The starting design is a 78-residue minibinder whose two helices lie across the strands and loops of its target, a PepSY domain-containing protein from Bdellovibrionota.

Target sequence: MKKVIIGSLLFASSLALAAKSADMASKFVPNSKVVHETSKEVKMQTDHGSLIDIEFGMDGAFNEASGTNVDKDVFNPPDKMLTLKDAVAAAKKAGKNPVGKWSLEKGTLTGWAYEFQGFENGKEMEYVIDAKSGELKKAKKD

Starting design: SEEERERLKEQLEALEEAIKSLQKSYEKYAQYLMENMDGDGADRAAIFNHKQQMKDLAKVIKELQAEKEEVKRLLKQQ

Backbone model:
Amino acid sequence: MKKVIIGSLLFASSLALAAKSADMASKFVPNSKVVHETSKEVKMQTDHGSLIDIEFGMDGAFNEASGTNVDKDVFNPPDKMLTLKDAVAAAKKAGKNPVGKWSLEKGTLTGWAYEFQGFENGKEMEYVIDAKSGELKKAKKD
Amino acid sequence: SEEERERLKEQLEALEEAIKSLQKSYEKYAQYLMENMDGDGADRAAIFNHKQQMKDLAKVIKELQAEKEEVKRLLKQQ
Repeated sequence: MKKVIIGSLLFASSLALAAKSADMASKFVPNSKVVHETSKEVKMQTDHGSLIDIEFGMDGAFNEASGTNVDKDVFNPPDKMLTLKDAVAAAKKAGKNPVGKWSLEKGTLTGWAYEFQGFENGKEMEYVIDAKSGELKKAKKD
Repeated sequence: SEEERERLKEQLEALEEAIKSLQKSYEKYAQYLMENMDGDGADRAAIFNHKQQMKDLAKVIKELQAEKEEVKRLLKQQ
């Protein structure tokens, strides 16, 4: 019932895509609601108040996700990729402690990977975890 | 048209509801920071996370408020 039609400065052509995208985003982010939607992006508000952005490609397929609360956010991607929870666990197994923002996207060289922030010795760090295997691919100063 | 006017009204209501929900969350995170930033045992990760969430919420609230004002302008032209 709560069909949110956001981005309606884009008139009639986006309505069918918006409905499909919102349904998919709701499956990726359980216990959430759609608070804004454009032609390519659905913003979900979690039950703890944070925002998770789900971006779709022109073909309607999942393209990217991001959020700001790696500790409490729940995100279940498609295509047998690790959940956010399992990707965080993989980073911790590798000795890294994600904090704050996270994203999942397909890089040209990395393939599908989660990107996390962290701190080591007072320095901001970036961690890259393979979204299918959980392998730590990169840990560098941000 | 009458259909466009009704669609704009529905959009305005959805925007107002979304803004209210985001503002509530923003205030909740701000309250956490007010209560927890000054302690010697402050949880640095939690403080960092709340600041990041507040920045994101503020940006989106501002964007939605701008969209709301545009919808109101279009309704006034009806």

On the binder's first helix, Ser21 and Ser25 hydrogen-bond to target Gln45, and Tyr29 reaches the backbone of target His48 and Ser50. On the second, Phe48 rests against target Val99, Gly100, Gln117 and Phe119, while Leu57 and Val60 cover target Leu51. All structures and outcomes here are computed, so real binding may differ. Each design makes swaps in the binder and is compared with the working design, the best so far.

Binder Gln53 touches target Thr68 and hydrogen-bonds to Asn69. In what direction, if any, would Gln53 to Asn move predicted binding?

Result: It stays about level. The shorter amide bonds to target Thr68 instead, apparently an even trade, and the swap is not kept.

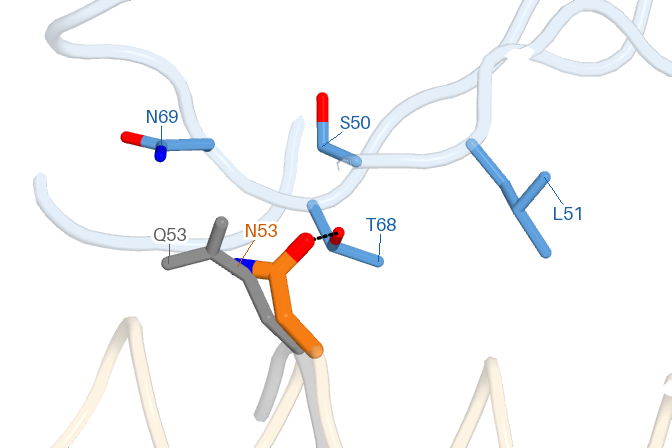
Gln53 to Asn near target Thr68 and Asn69, with the old side chain gray, the new one orange and target residues blue. Each close-up shows one of several predicted models, with close polar atoms joined by dashes; the discussion ignores those that don't recur across predictions.

Binder Ser21 hydrogen-bonds to target Lys33 and Gln45; Gln11 and Leu74 have no lasting contact. With Gln11 to Leu, Ser21 to Thr and Leu74 to Tyr, is predicted binding better, worse or the same?

Result: Far worse. The model cannot place the binder reliably. Threonine's extra methyl may crowd a close polar contact, though any of the swaps could contribute.

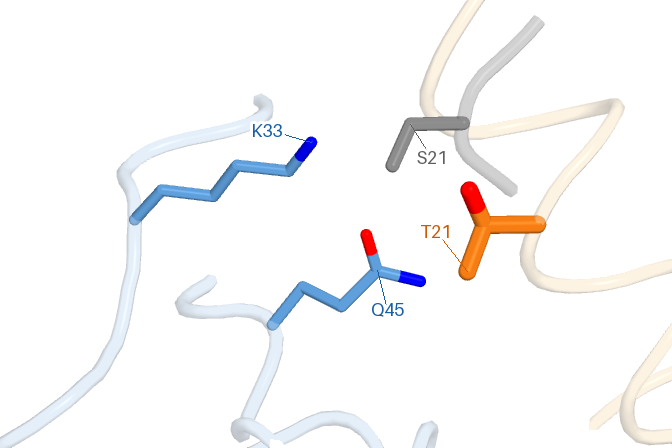
Ser21 to Thr beside target Lys33 and Gln45.

Binder Leu22 lies against target Gln45 and Leu51, Val60 against Lys43 and Leu51, and Glu17 is free. Is predicted binding lost with Glu17 to Ala, Leu22 to Tyr and Val60 to Asp?

Result: Yes, it declines sharply, leaving no dependable arrangement. A bulky ring and a charge may both be poor neighbors for hydrophobic target Leu51.

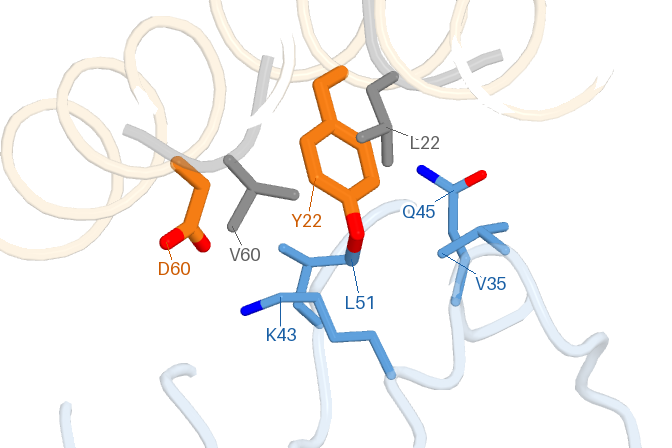
Leu22 to Tyr and Val60 to Asp near target Val35, Lys43, Gln45 and Leu51.

Binder Ser21 and Tyr29 make their starting hydrogen bonds, and Asp56 touches target Thr68. Do Ser21 to Gly, Tyr29 to His and Asp56 to Glu strengthen or weaken the modelled complex?

Result: They weaken it greatly, and its geometry becomes uncertain. Glycine has no hydroxyl and histidine has less reach than tyrosine, so the first helix probably loses its anchors.

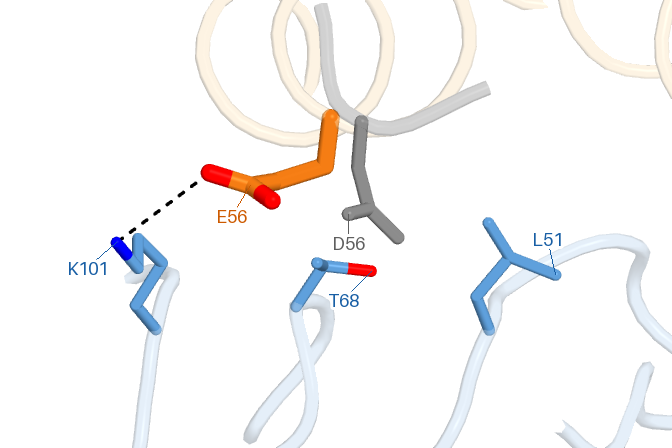
Asp56 to Glu near target Leu51, Thr68 and Lys101.

Binder Gln52 leans on target Lys101. Which way, if any, would Gln52 to Leu move predicted binding?

Result: Far upward, and this becomes the working design. Leucine nestles among target Thr68, Gly100 and Lys101, while binder Gln53 shifts its hydrogen bonding from Asn69 to Thr68. Threonine's methyl and lysine's carbon stem likely make a niche that suits a hydrophobic side chain.

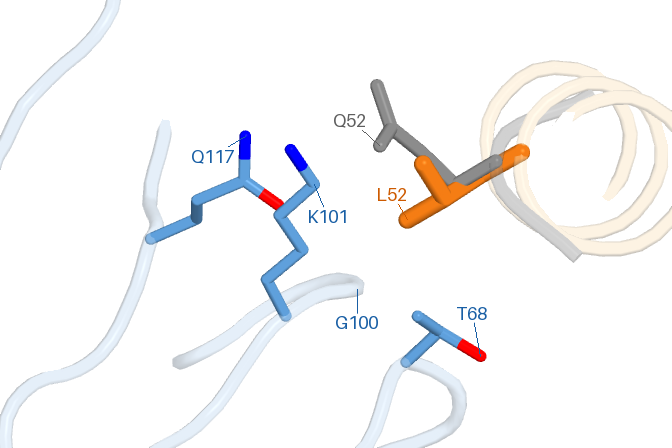
Gln52 to Leu with target Thr68, Gly100, Lys101 and Gln117.

Binder Phe48 now only grazes its patch, Gln53 bonds to target Thr68, and Glu63 is free. Is the design with Phe48 to Leu, Gln53 to His and Glu63 to Asp predicted to bind better, worse or the same?

Result: Much worse, with no trustworthy placement. Losing the broad ring or the amide's hydrogen bonds could explain it.

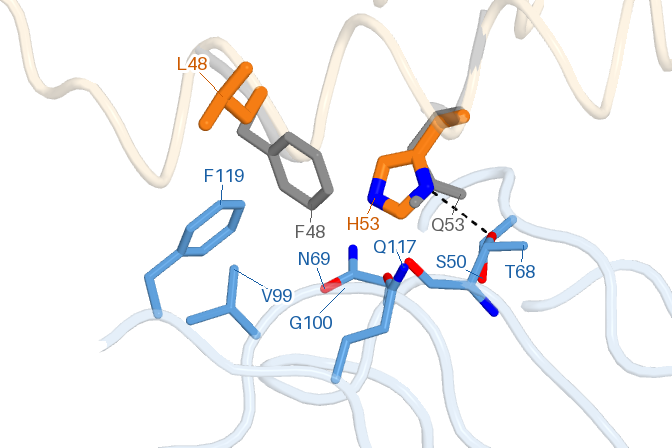
Gln53 to His and Phe48 to Leu near target Thr68, Asn69, Val99 and Phe119.

Binder Ser21 hydrogen-bonds to target Lys33 and Gln45, Asn49 to Asn69, and Glu67 to His36. Is predicted binding lost with Ser21 to His, Asn49 to Gln and Glu67 to Thr?

Result: Yes, it falls steeply, and the binder sits differently. His21 skims target Gln45, Gln49 meets Val99 and Thr67 touches His36. None keeps its hydrogen bonding, which probably held the helices in register.

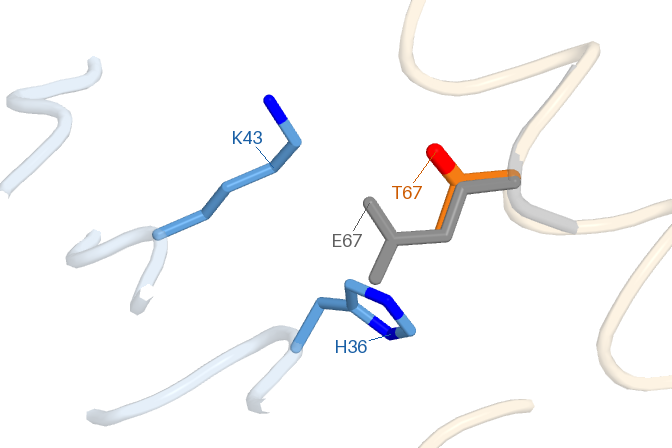
Glu67 to Thr near target His36 and Lys43, with the old binder overlaid on the new pose.

Binder Arg7 brushes target Leu9. Does Arg7 to Met strengthen or weaken the modelled complex?

Result: Neither, to any clear degree. Methionine brushes target Leu9 and Leu15, perhaps too lightly to matter, and is not kept.

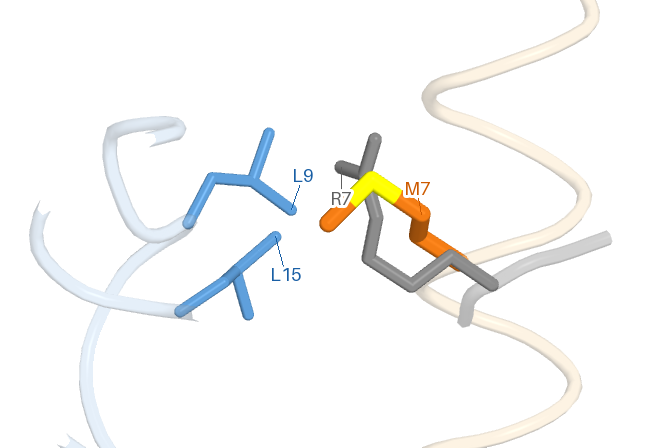
Arg7 to Met near target Leu9 and Leu15.

Binder Tyr29 bonds to the target's backbone, Leu52 fills its niche, and Val60 touches target Lys43 and Leu51. Where would Tyr29 to Leu, Leu52 to Met and Val60 to Glu move predicted binding?

Result: Far downward, with the binder displaced. Leu29 loses contact and Met52 retains only target Lys101. Glu60 gains a hydrogen bond to target His36, seemingly too little compensation.

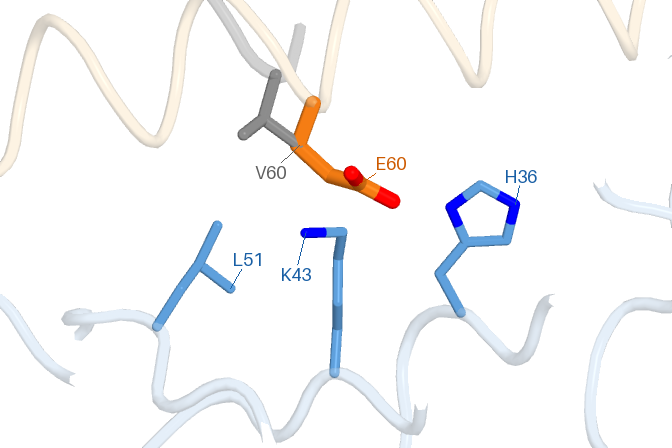
Val60 to Glu beside target His36, Lys43 and Leu51.

Binder Glu4 has no lasting target contact. With Glu4 to Leu, is predicted binding better, worse or the same?

Result: About the same. Leucine finds no partner either, and the working design stands.

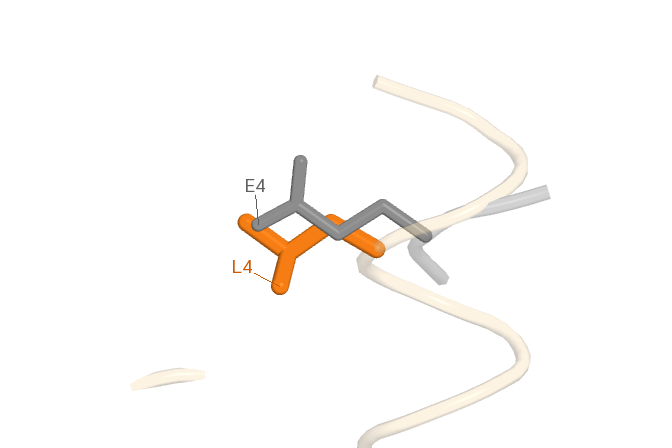
Glu4 to Leu, with no target residue close enough to draw.

Binder Gln11 lightly meets target Ile5 and Gly7. Is predicted binding lost with Gln11 to Lys?

Result: No, it is roughly preserved. Lysine gives up those faint contacts, suggesting they matter little. The swap is set aside.

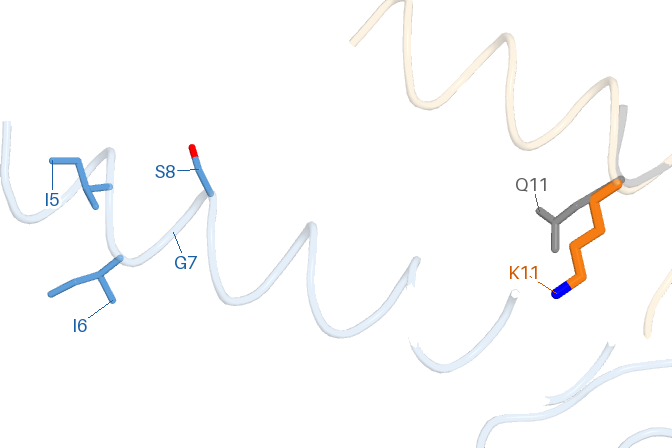
Gln11 to Lys near target Ile5, Ile6, Gly7 and Ser8.

Binder Ser25 bonds to target Gln45 and touches Gly49; Leu15 and Glu63 are free. Do Leu15 to Arg, Ser25 to Glu and Glu63 to Gln strengthen or weaken the modelled complex?

Result: They weaken it greatly. Arg15 stays free and Gln63 grazes target His36 and Lys43. Glu25 loses the Gln45 bond, and binder Tyr29 lets go of target Gly49 and Ser50, so glutamate may be too long here.

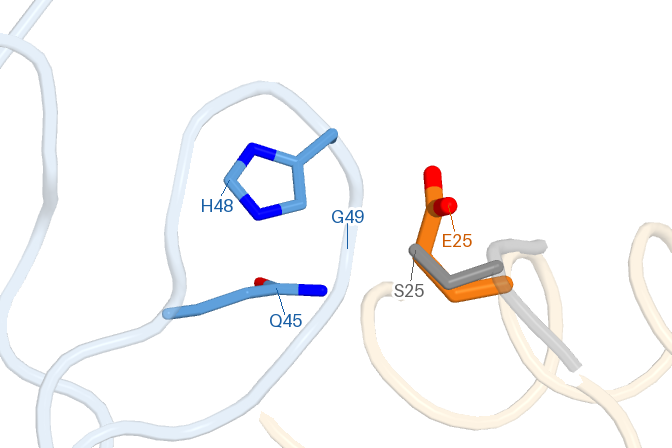
Ser25 to Glu beside target Gln45, His48 and Gly49.

Binder Phe48 skims its patch, Asp56 touches target Thr68, and Val60 meets Lys43 and Leu51. In what direction would Phe48 to Asn, Asp56 to Lys and Val60 to Trp move predicted binding?

Result: Steeply downward. Asn48 loses contact, Lys56 adds target Leu51, and Trp60 spreads as far as target Asp53. The binder shifts and its Ser21 loses hydrogen bonds, so the extra bulk may pry it out of place.

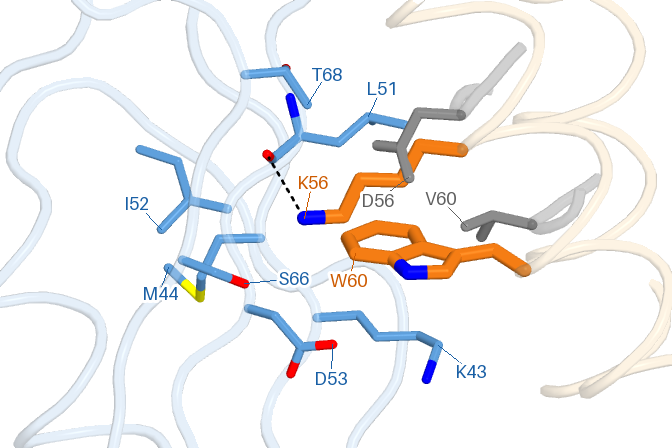
Val60 to Trp and Asp56 to Lys near target Lys43, Leu51, Asp53 and Thr68.

Binder Gln11 grazes target Ile5 and Gly7, Ala18 touches Val35, and Gln53 bonds to Thr68. With Gln11 to Lys, Ala18 to Ser and Gln53 to Asn, is predicted binding better, worse or the same?

Result: Better, and all three swaps enter the working design. Lys11 is free, Asn53 holds target Thr68, and Ser18 adds a hydrogen bond to the backbone of target Val35. That bond is a plausible cause, since the other swaps changed little in earlier designs, but Ser18 is never tested alone.

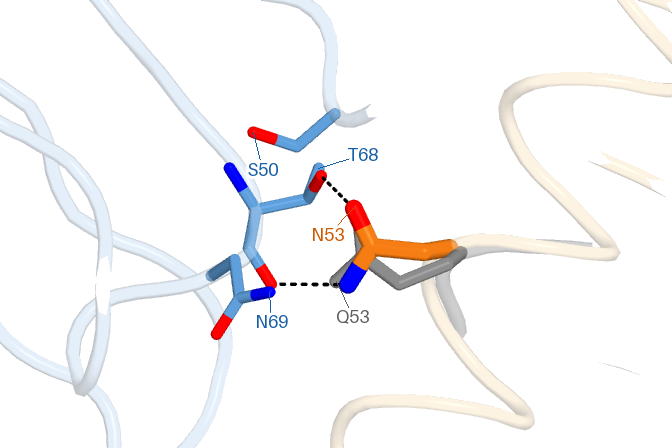
Gln53 to Asn with target Ser50, Thr68 and Asn69.

Binder Ser25 bonds to target Gln45, Tyr29 to His48, Ser50 and now Asn69, and Phe48 covers its patch. Is predicted binding lost with Ser25 to Thr, Tyr29 to Ile and Phe48 to Tyr?

Result: Yes, it drops heavily. Thr25 keeps serine's contacts and Tyr48 even adds a bond to target Gln117. Ile29 reaches nothing, making the missing Tyr29 the likeliest cause.

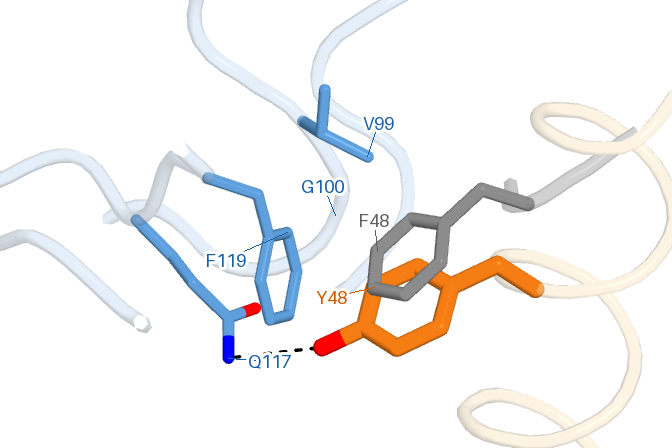
Phe48 to Tyr against target Val99, Gly100, Gln117 and Phe119.

Binder Asn53 bonds to target Thr68, while Leu57 and Val60 cover Leu51. Do Asn53 to Tyr, Leu57 to Phe and Val60 to Ser strengthen or weaken the modelled complex?

Result: They weaken it markedly. Tyr53 leaves target Thr68 for Gly49, Ser50 and Asn69; Phe57 stays on Leu51; Ser60 leaves it and bonds to Lys43. Binder Ser21 also loses its hydrogen bonds, suggesting the larger rings disturb the fit.

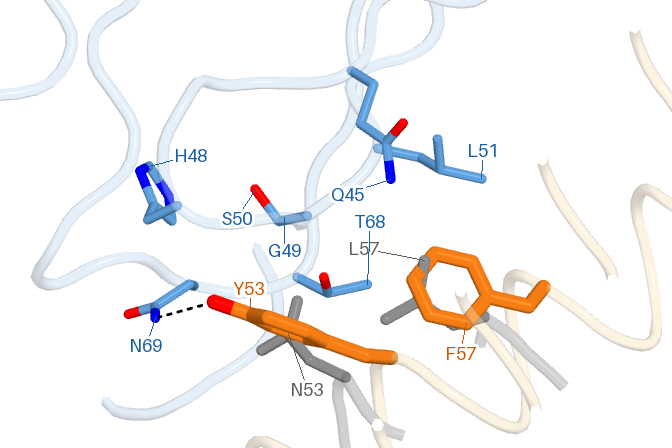
Asn53 to Tyr and Leu57 to Phe near target Gly49, Ser50, Leu51, Thr68 and Asn69.

Binder Glu4 and Arg7 have no lasting contact, and Asp56 touches target Thr68. Which way, if any, would Glu4 to Leu, Arg7 to Met and Asp56 to Arg move predicted binding?

Result: Upward, and the working design takes all three. Leu4 meets target Ser8 and Phe11, and Met7 meets Phe11, Ala12 and Leu15. Arg56 forms a salt bridge with target Asp53, despite the nearby positive Lys43. The first two swaps did little singly, so the gain may come from their pairing, the salt bridge or both.

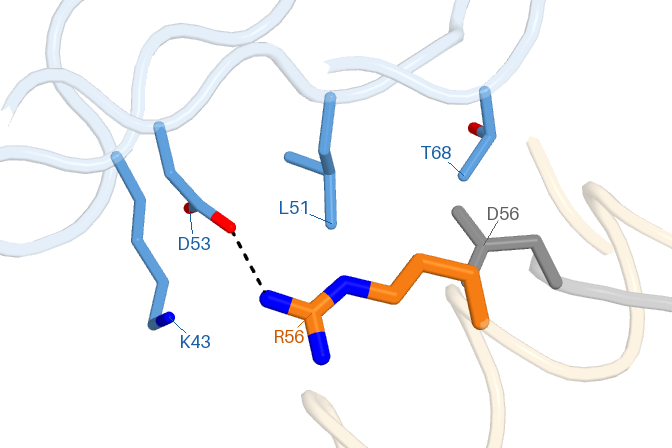
Asp56 to Arg among target Lys43, Leu51, Asp53 and Thr68.

Binder Leu8 touches target Phe11, Phe48 covers its patch, and Leu64 rests on target His36. With Leu8 to Gln, Phe48 to Met and Leu64 to Thr, is predicted binding better, worse or the same?

Result: Far worse. Gln8 still meets target Phe11, but Met48 loses its patch and Thr64 only skims Val35 and His36. Reduced hydrophobic cover is a likely reason.

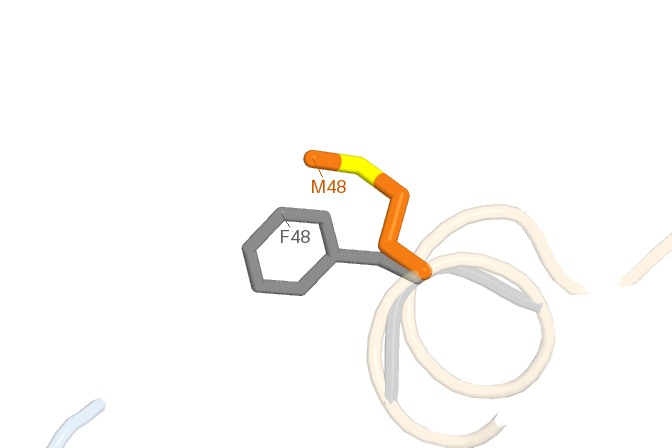
Phe48 to Met, with the old binder overlaid on the new pose and no target residue close enough to draw.

Binder Met34 has no lasting target contact. Is predicted binding lost with Met34 to Arg?

Result: No, it is about preserved. Arginine also stays clear of the target, and although binder Ala45 slips off target Val99, this seems to cost little. The swap is not kept.

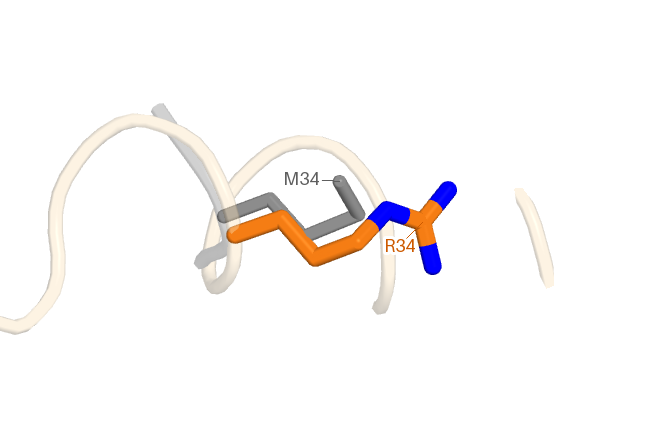
Met34 to Arg, with no target residue close enough to draw.

The best design overall carries Glu4 to Leu, Arg7 to Met, Gln11 to Lys, Ala18 to Ser, Gln52 to Leu, Gln53 to Asn and Asp56 to Arg. It is predicted to bind far better than the start, with a confidently modelled interface.

Final design: SEELREMLKEKLEALEESIKSLQKSYEKYAQYLMENMDGDGADRAAIFNHKLNMKRLAKVIKELQAEKEEVKRLLKQQ

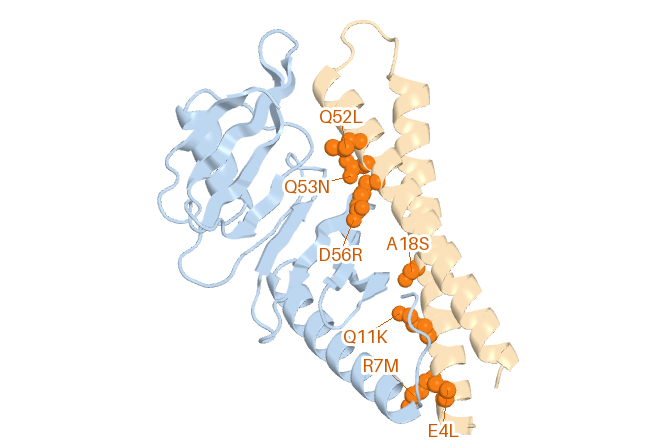
The final complex, with the target pale blue, the binder pale orange and side chains that differ from the start as orange spheres.

On the binder's first helix, the predictions favor small hydroxyl side chains at 18, 21 and 25, facing target Val35, Lys33 and Gln45, and tyrosine at 29 to reach the backbone of target His48 and Ser50. Hydrophobic residues at 4, 7 and 8 may help by meeting the target helix around Phe11.

On the second helix, the clearest preference is leucine at 52, the only swap to raise predicted binding alone. The predictions also favor phenylalanine at 48, amides at 49 and 53 for the target loop from Thr68 to Asp71, and possibly arginine at 56, opposite target Asp53. Between the helices, target Leu51 appears best covered by moderate-sized aliphatic side chains at binder positions 22, 57 and 60.

The predictions discourage replacing binder Ser21, Tyr29 or Phe48, and putting charged, polar or very large residues at 60. These warnings come from combined swaps, so individual blame is uncertain, but a new contact seldom seems worth disturbing the hydrogen bonds that seat the first helix.